# Shaping a minibinder for an SMI1/KNR4 family protein

How can a small helical protein grip a surface that mixes oily side chains, tyrosine rings, charges and exposed backbone? Nonpolar groups benefit from burial, while polar groups need partners to replace the water they lose. That is the problem at this site of loops and strands on the SMI1/KNR4 family protein from *Komagataeibacter sucrofermentans*.

The target sequence: MSGTGSVIELKKFLVENGALFTPASEDDILALERDVNFPVSEDYKFYLKEFGTILFKDRETYGLGVPETYYLNVLHAYQALQRVPEFPGTMLPLAGSGDGAWYLYDNEERKVFSWQIAGIAENIEKSMLDFLQFFLGLA

The starting 69-residue minibinder: SETRLARELRRFFRERNSSPSAQFMVQQLVEAVKRGNPEAVRIIMERLIKYGGFSPEDVEELMAIIESN

Modelled complex:
């Protein structure tokens, strides 16, 4: 999948159709890496810097560029999910998928997984860009 | 200098002891109104009630403040 060009086209479309973003700073990202104690991928950094969080129609994504206790703050959500024993603790919540399920991002594999609290995380074979197009109803 | 909207919002927050997250959500609401995005406005209003600690009456007052400025 084309990287930067496709993200730029996605961002343009979202802006033109009224999406709201909260772009994160490099300092926000460094703080996240310190608090979760693993590095994030370049794809995830790009997502945080260009978008932070996305509100588009009734769809919301987790991320940064928001206050620490904000409900879409990814660190806040991650810390809550870590209390669940089966949570794959090296993945970050990206969005809720409905009915108590989650989409999680694996920064090492650079892929999105579908996860339910009592279940196993399943790789849905989507990159960050492919996931955003899918989740926001664009693909 | 400070706008009328900013003064009224500061008063609104002070009277309710609003949290930083609640104030951020109101900033998002102001932006959605300015962009003319009624879908975002509706959703943010729902979130203000669910997560921001505002009653429906608070949100109605808030919209009146924003729309009058």
């Amino acid at each position: 999948m084309s990287g930067t060009g496709s993200v730029i086209e996605l961002k343009k479309f979202l802006v033109e159709n009224g999406a709201l973003f909260t772009p994160a700073s490099e300092d926000d990202i460094l703080a996240l890496e310190r608090d979760v104690n693993f590095p994030v991928s370049e794809d995830y950094k790009f997502y945080l810097k260009e978008f932070g969080t996305i509100l588009f129609k009734d769809r919301e994504t987790y991320g940064l560029g928001v206050p620490e206790t904000y409900y879409l703050n990814v660190l806040h959500a991650y810390q809550a999910l870590q209390r669940v024993p089966e949570f794959p603790g090296t993945m970050l919540p990206l969005a809720g998928s409905g009915d108590g399920a989650w989409y999680l991002y694996d920064n090492e594999e650079r892929k999105v997984f579908s996860w339910q609290i009592a279940g196993i995380a399943e790789n849905i074979e989507k990159s960050m860009l492919d996931f955003l197009q899918f989740f926001l109803g664009l693909a | 200098s400070e706008t009328r909207l900013a003064r009224e919002l500061r008063r609104f927050f002070r009277e309710r002891n609003s949290s930083p997250s609640a104030q951020f959500m109101v900033q998002q609401l102001v932006e959605a109104v300015k962009r003319g995005n009624p879908e975002a406005v509706r959703i943010i209003m729902e979130r203000l009630i669910k997560y921001g600690g505002f009653s429906p009456e608070d949100v109605e007052e808030l919209m009146a403040i924003i729309e009058s400025n």

All structures and outcomes here are computed, and only experiments could confirm them. In each round, a script changes the running best, and the variant is compared with it. Changes always refer to the binder, which meets the target mainly through helices 2 and 3.

## The two contact helices

Binder F24 lies against target T22, V66, P67 and Y70, while binder R47 forms a salt bridge with target E60 and touches target Y71. Are F24A and R47F together harmful or helpful to the complex? Very harmful, the prediction says, so the starting design stays. The variant cannot be placed reliably on the target. Losing a broad ring or a charge pair could each explain this, and the round cannot separate them.

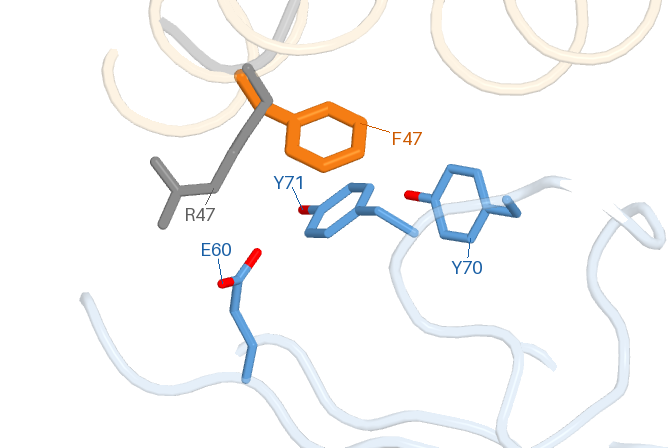
R47F laid onto the earlier design's pose near target E60, Y70 and Y71, with the old side chain gray, the new one orange and target residues blue. Here and below, any dashes link polar atoms that lie close in one sampled model; the text counts only contacts that most of the models share.

Binder P20, in helix 2, grazes target P67, and binder F54, in a loop, has no lasting target contact. Do P20E and F54L leave predicted binding increased, decreased or unchanged? Increased, and both enter the running best. Binder E20 rests more fully against target P67, while binder L54 remains uninvolved. Replacing proline may improve local fit, though neither change is tested alone.

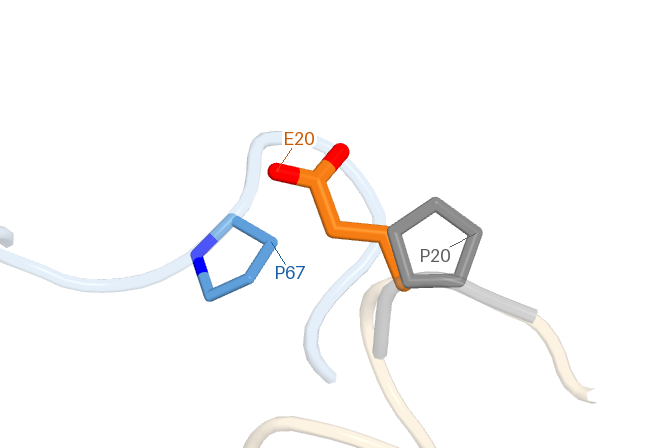
P20E beside target P67.

Binder R35 hydrogen-bonds to the backbone of target A19 and touches target L20, while binder Y51 leans on target Y71. Before R35Q and Y51H go on an order sheet, are they expected to hurt binding? No, they are essentially neutral, and neither is kept. Binder Q35 only brushes target G18 and L20, and binder H51 still meets target Y71. Elsewhere, binder Q28 gains a hydrogen bond to target Y70 and binder I43 reaches target K57, so gains may offset losses.

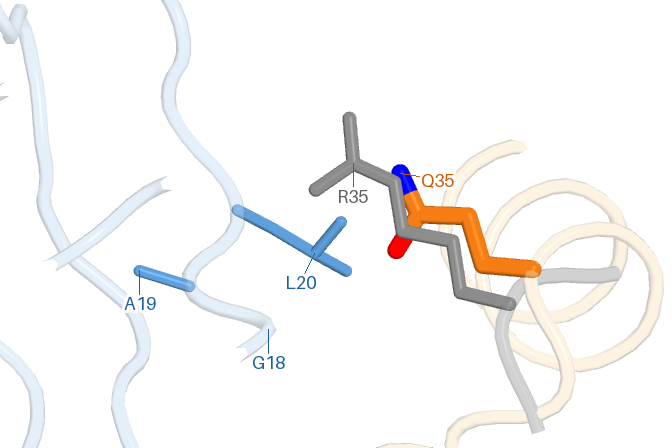
R35Q with target G18, A19 and L20.

Binder A32, in helix 2, makes glancing contact with target L20. Is A32S harmful or helpful? Neither, as modelled, and alanine stays. Serine touches that leucine just as lightly, while binder R35 loses contact with it. The added hydroxyl probably has little to offer a nonpolar neighbor.

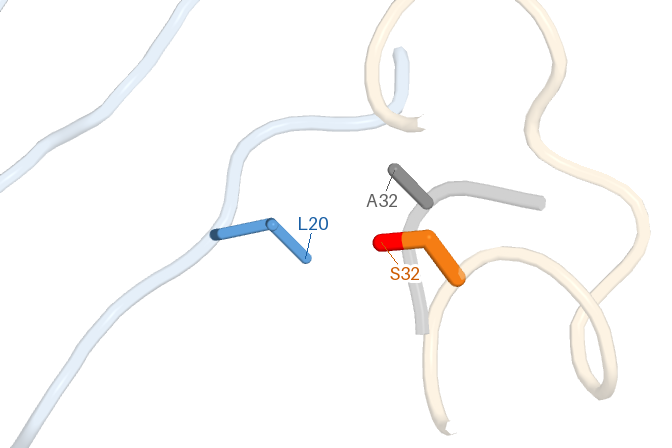
A32S beside target L20.

Binder Y51, in helix 3, sits against target Y71. With Y51H alone, does computed binding rise, fall or hold? It holds, and the running best stands. Histidine keeps the contact, suggesting that a smaller ring serves about as well.

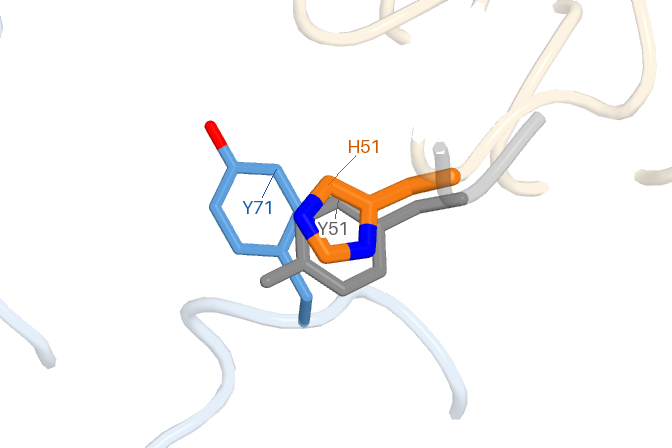
Y51H beside target Y71.

## The target's leucines and acidic residues

Binder F24 touches target T22, V66, P67 and Y70. On helix 3, binder A40 just reaches target L55, and binder I43 contacts target L55 and D58. Would ordering F24L, A40L and I43R together cost any binding? No, they are predicted to help, and all are carried forward.

Binder L24 retains target V66 and Y70, and binder L40 meets target L20. Binder R43 lies along target D58, hydrogen-bonds to its backbone and forms a salt bridge with target E60. Binder Q28 also gains contact with target L20 and a hydrogen bond to target Y70. Against this, binder R35 and I44 lose target L20 and L55 respectively, and binder E39 sits near the like charge of target D58. Added nonpolar bulk and charge pairing plausibly outweigh these costs, but no single change can take the credit.

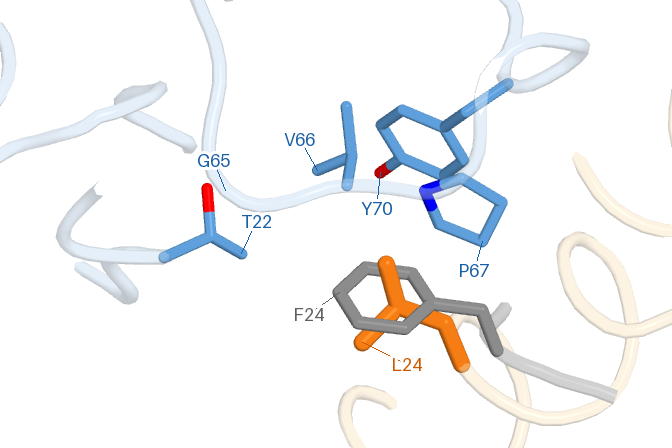
F24L among target T22, G65, V66, P67 and Y70.

Binder E20 touches target P67, while binder R47 pairs with target E60 and lies against target Y71. Do E20L and R47H harm or help the complex? They harm it severely in the prediction and are dropped. No dependable bound arrangement emerges. Histidine is shorter than arginine and mostly uncharged, so a lost salt bridge is a likely cause, though E20L may contribute.

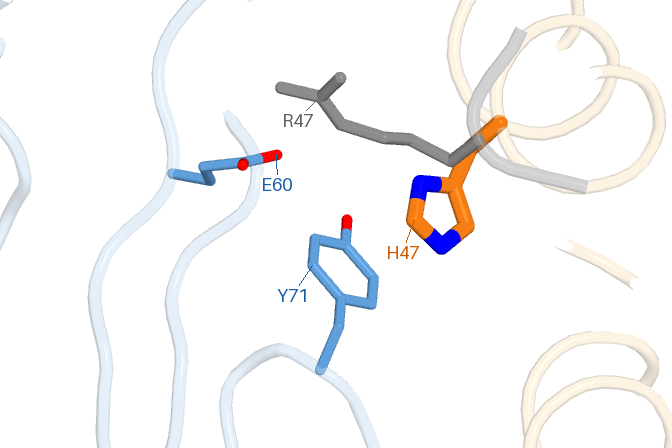
R47H laid onto the earlier design's pose, with target E60 and Y71.

Binder Q28, in helix 2, touches target L20 and hydrogen-bonds to target Y70, while binder V41, in helix 3, has no regular target partner. Is modelled binding increased, decreased or unchanged by Q28L and V41T? Increased, making this the running best. Binder L28 keeps the leucine contact without the hydrogen bond, binder T41 stays out of the interface, and binder I44 regains target L55. A nonpolar side chain may suit the target's leucines better than an amide, although V41T could act indirectly.

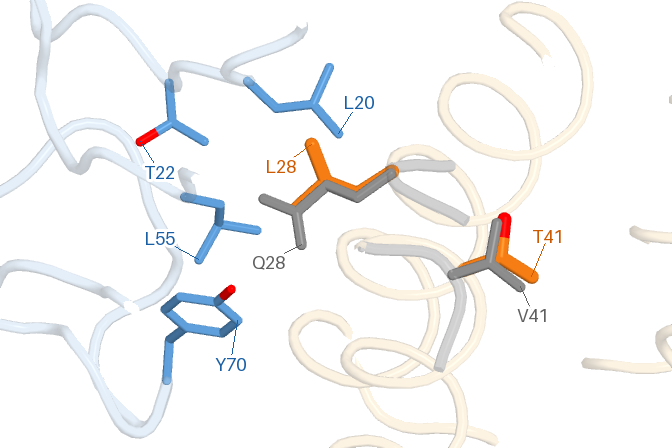
Q28L and V41T with target L20, T22, L55 and Y70.

## Around target E60 and Y71

Binder R47, in helix 3, has its salt bridge to target E60 and its contact with target Y71. Before R47G is ordered, should we expect it to hurt? Yes, predicted binding suffers, and arginine stays. Glycine makes no persistent contact with the target. Having no side chain, it can neither pair with the acid nor cover the ring, which probably explains the loss.

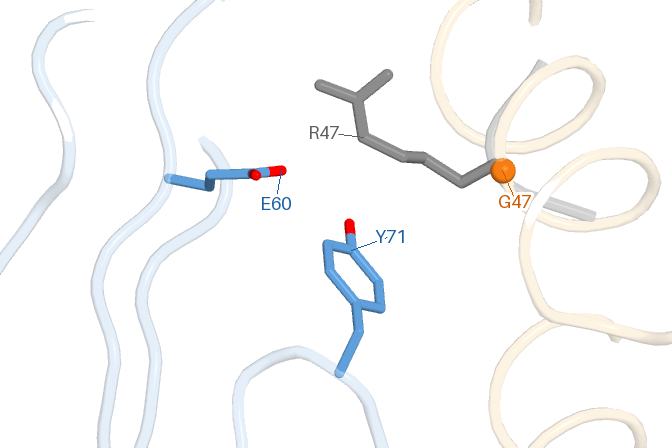
R47G with target E60 and Y71.

Binder Y51 again rests on target Y71. Is Y51W harmful or helpful? Neither: it is computed to be roughly neutral and is not adopted. Tryptophan touches the same tyrosine, so the larger ring seems to find nothing extra to grip.

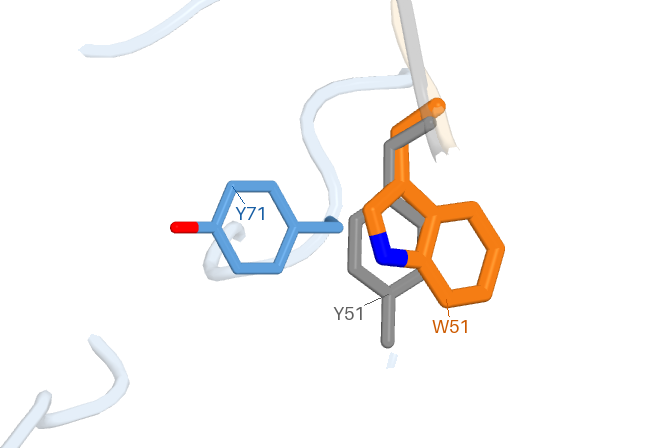
Y51W beside target Y71.

Binder E31, in helix 2, contacts target L20, and binder R47 engages target E60 and Y71. Do E31P and R47M raise predicted binding, lower it or leave it alone? They lower it greatly, and both are discarded. The binder's position on the target becomes uncertain. Proline can disrupt a helix and methionine cannot form a salt bridge, so either or both may be responsible.

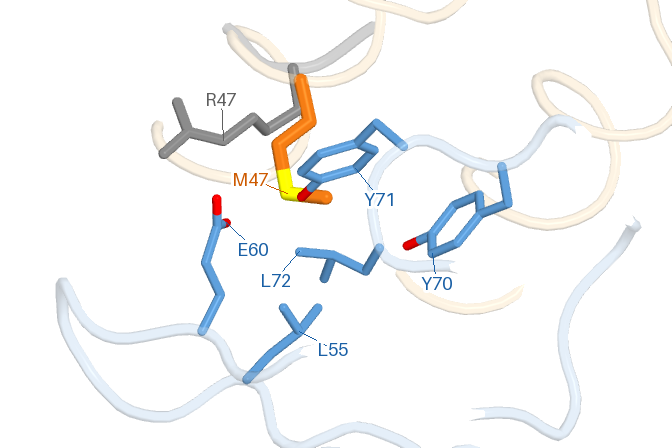
R47M laid onto the earlier design's pose, with target L55, E60, Y70, Y71 and L72.

Binder R47 thus still spans target E60 and Y71. If R47L alone went on the order sheet, would it hurt? Yes, modelled binding suffers badly, and the running best is unchanged. There is no trustworthy complex to inspect, but nonpolar bulk apparently cannot replace a long, positively charged side chain. Leucine may fare worse than glycine because it crowds the acid without pairing with it, though that is conjecture.

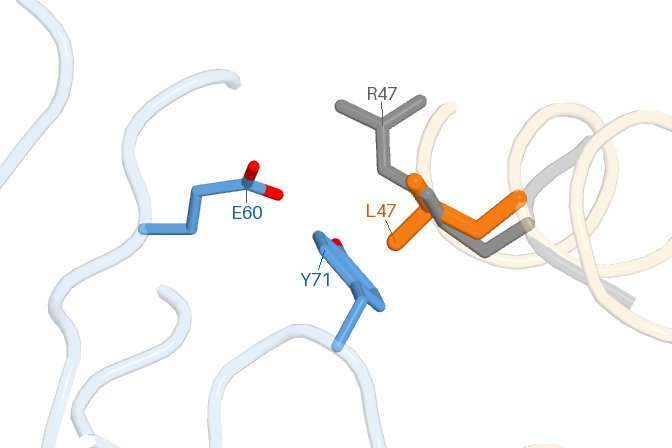
R47L with target E60 and Y71.

## The loops bearing target G18 and Y70

Binder R35 hydrogen-bonds to the backbone of target A19, and binder L40 nestles against target L20 and L55. Are R35M and L40D harmful or helpful? Strongly harmful, by prediction, so neither is kept. The variant finds no convincing placement. Burying aspartate against leucines is probably costly, but methionine also gives up a hydrogen bond, and the effects are not separated.

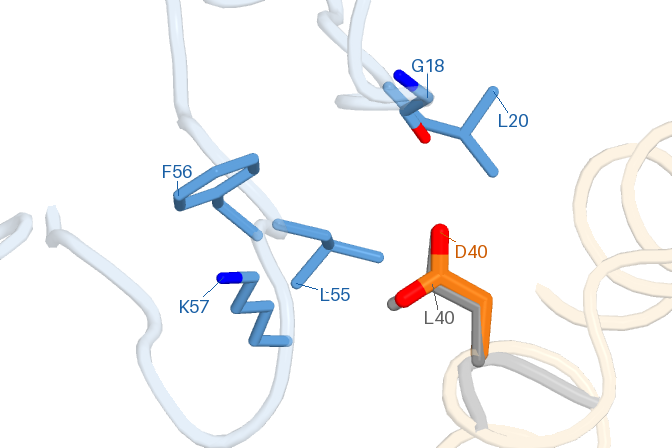
L40D laid onto the earlier design's pose, with target G18, L20, L55, F56 and K57.

Binder R35, in helix 2, still bonds to the backbone of target A19. Is computed binding increased, decreased or unchanged by R35Q alone? Increased, and the change joins the running best. Glutamine gives up that bond and settles against target G18, a trade that does not clearly explain the gain. The same change is neutral alongside Y51H in an earlier design, so its value may depend on its surroundings.

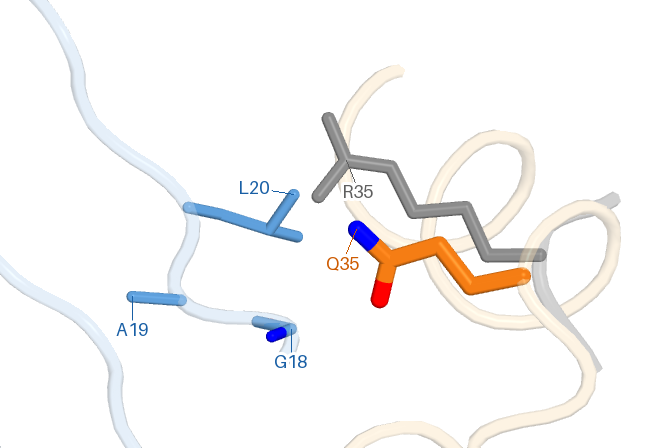
R35Q near target G18, A19 and L20.

Binder N17, in a loop, has no consistent target contact, and binder Y51 touches target Y71. Ahead of an order, do N17D and Y51H look likely to hurt binding? No, they are predicted to be essentially neutral, and neither is carried forward. Binder D17 finds no partner and binder H51 keeps the ring contact, which fits the small difference.

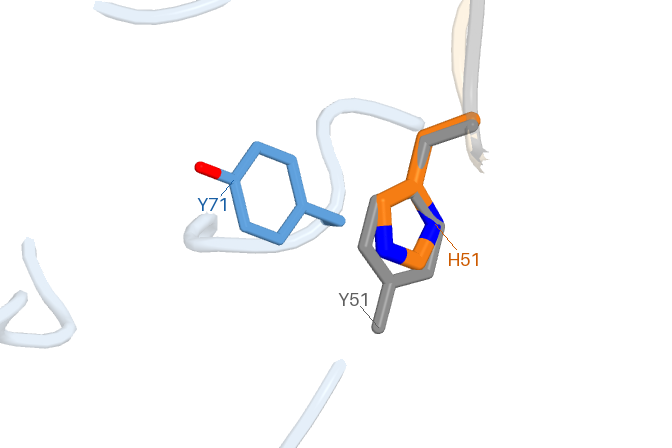
Y51H next to target Y71.

Binder S21, in helix 2, hydrogen-bonds to target T69 and the backbone of target Y70, and also sits against that tyrosine. Is S21M harmful or helpful? Very harmful, as modelled, so serine stays. Methionine touches both residues but makes neither hydrogen bond. This loop seems to need a small polar partner, for which extra bulk is no substitute.

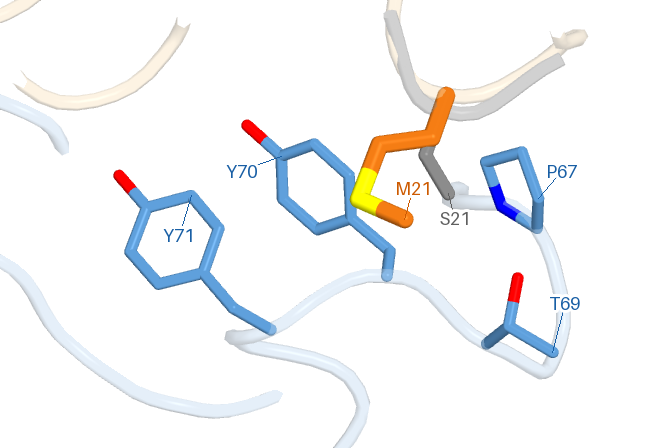
S21M with target P67, T69, Y70 and Y71.

## The whole interface

The overall best design carries P20E, F24L, Q28L, R35Q, A40L, V41T, I43R and F54L. It is predicted to bind far better than the start, and its interface is modelled with confidence.

Its sequence: SETRLARELRRFFRERNSSESAQLMVQLLVEAVKQGNPELTRRIMERLIKYGGLSPEDVEELMAIIESN

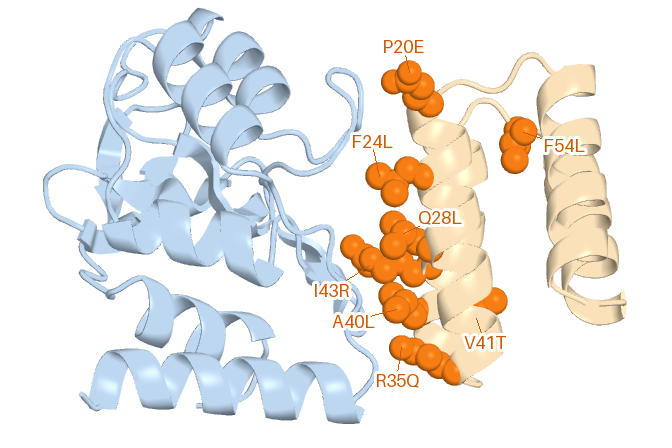
The whole final complex, with the target pale blue, the binder pale orange and side chains that differ from the start as orange spheres.

The predictions most clearly favor keeping two polar anchors on the binder. Position 21 suits a small hydrogen-bonding serine facing target T69 and Y70. Position 47 suits arginine, which pairs with target E60 while lying against target Y71.

Around these, they favor nonpolar coverage: binder L28, L40 and I44 over the patch formed by target L20 and L55, and binder L24 and M25 around target Y70. Binder R43 adds positive charge near target D58 and E60, and binder E20 meets target P67. Support for the changes among these comes only from combinations, whereas binder Q35, facing target G18, helps on its own in the later design. Binder position 51 accepts tyrosine, histidine or tryptophan about equally.

The predictions argue against a bulky nonpolar residue at binder position 21 and an uncharged one at 47. Less certainly, since these come from paired changes, they also discourage alanine at binder position 24, proline at 31 and an acid at 40.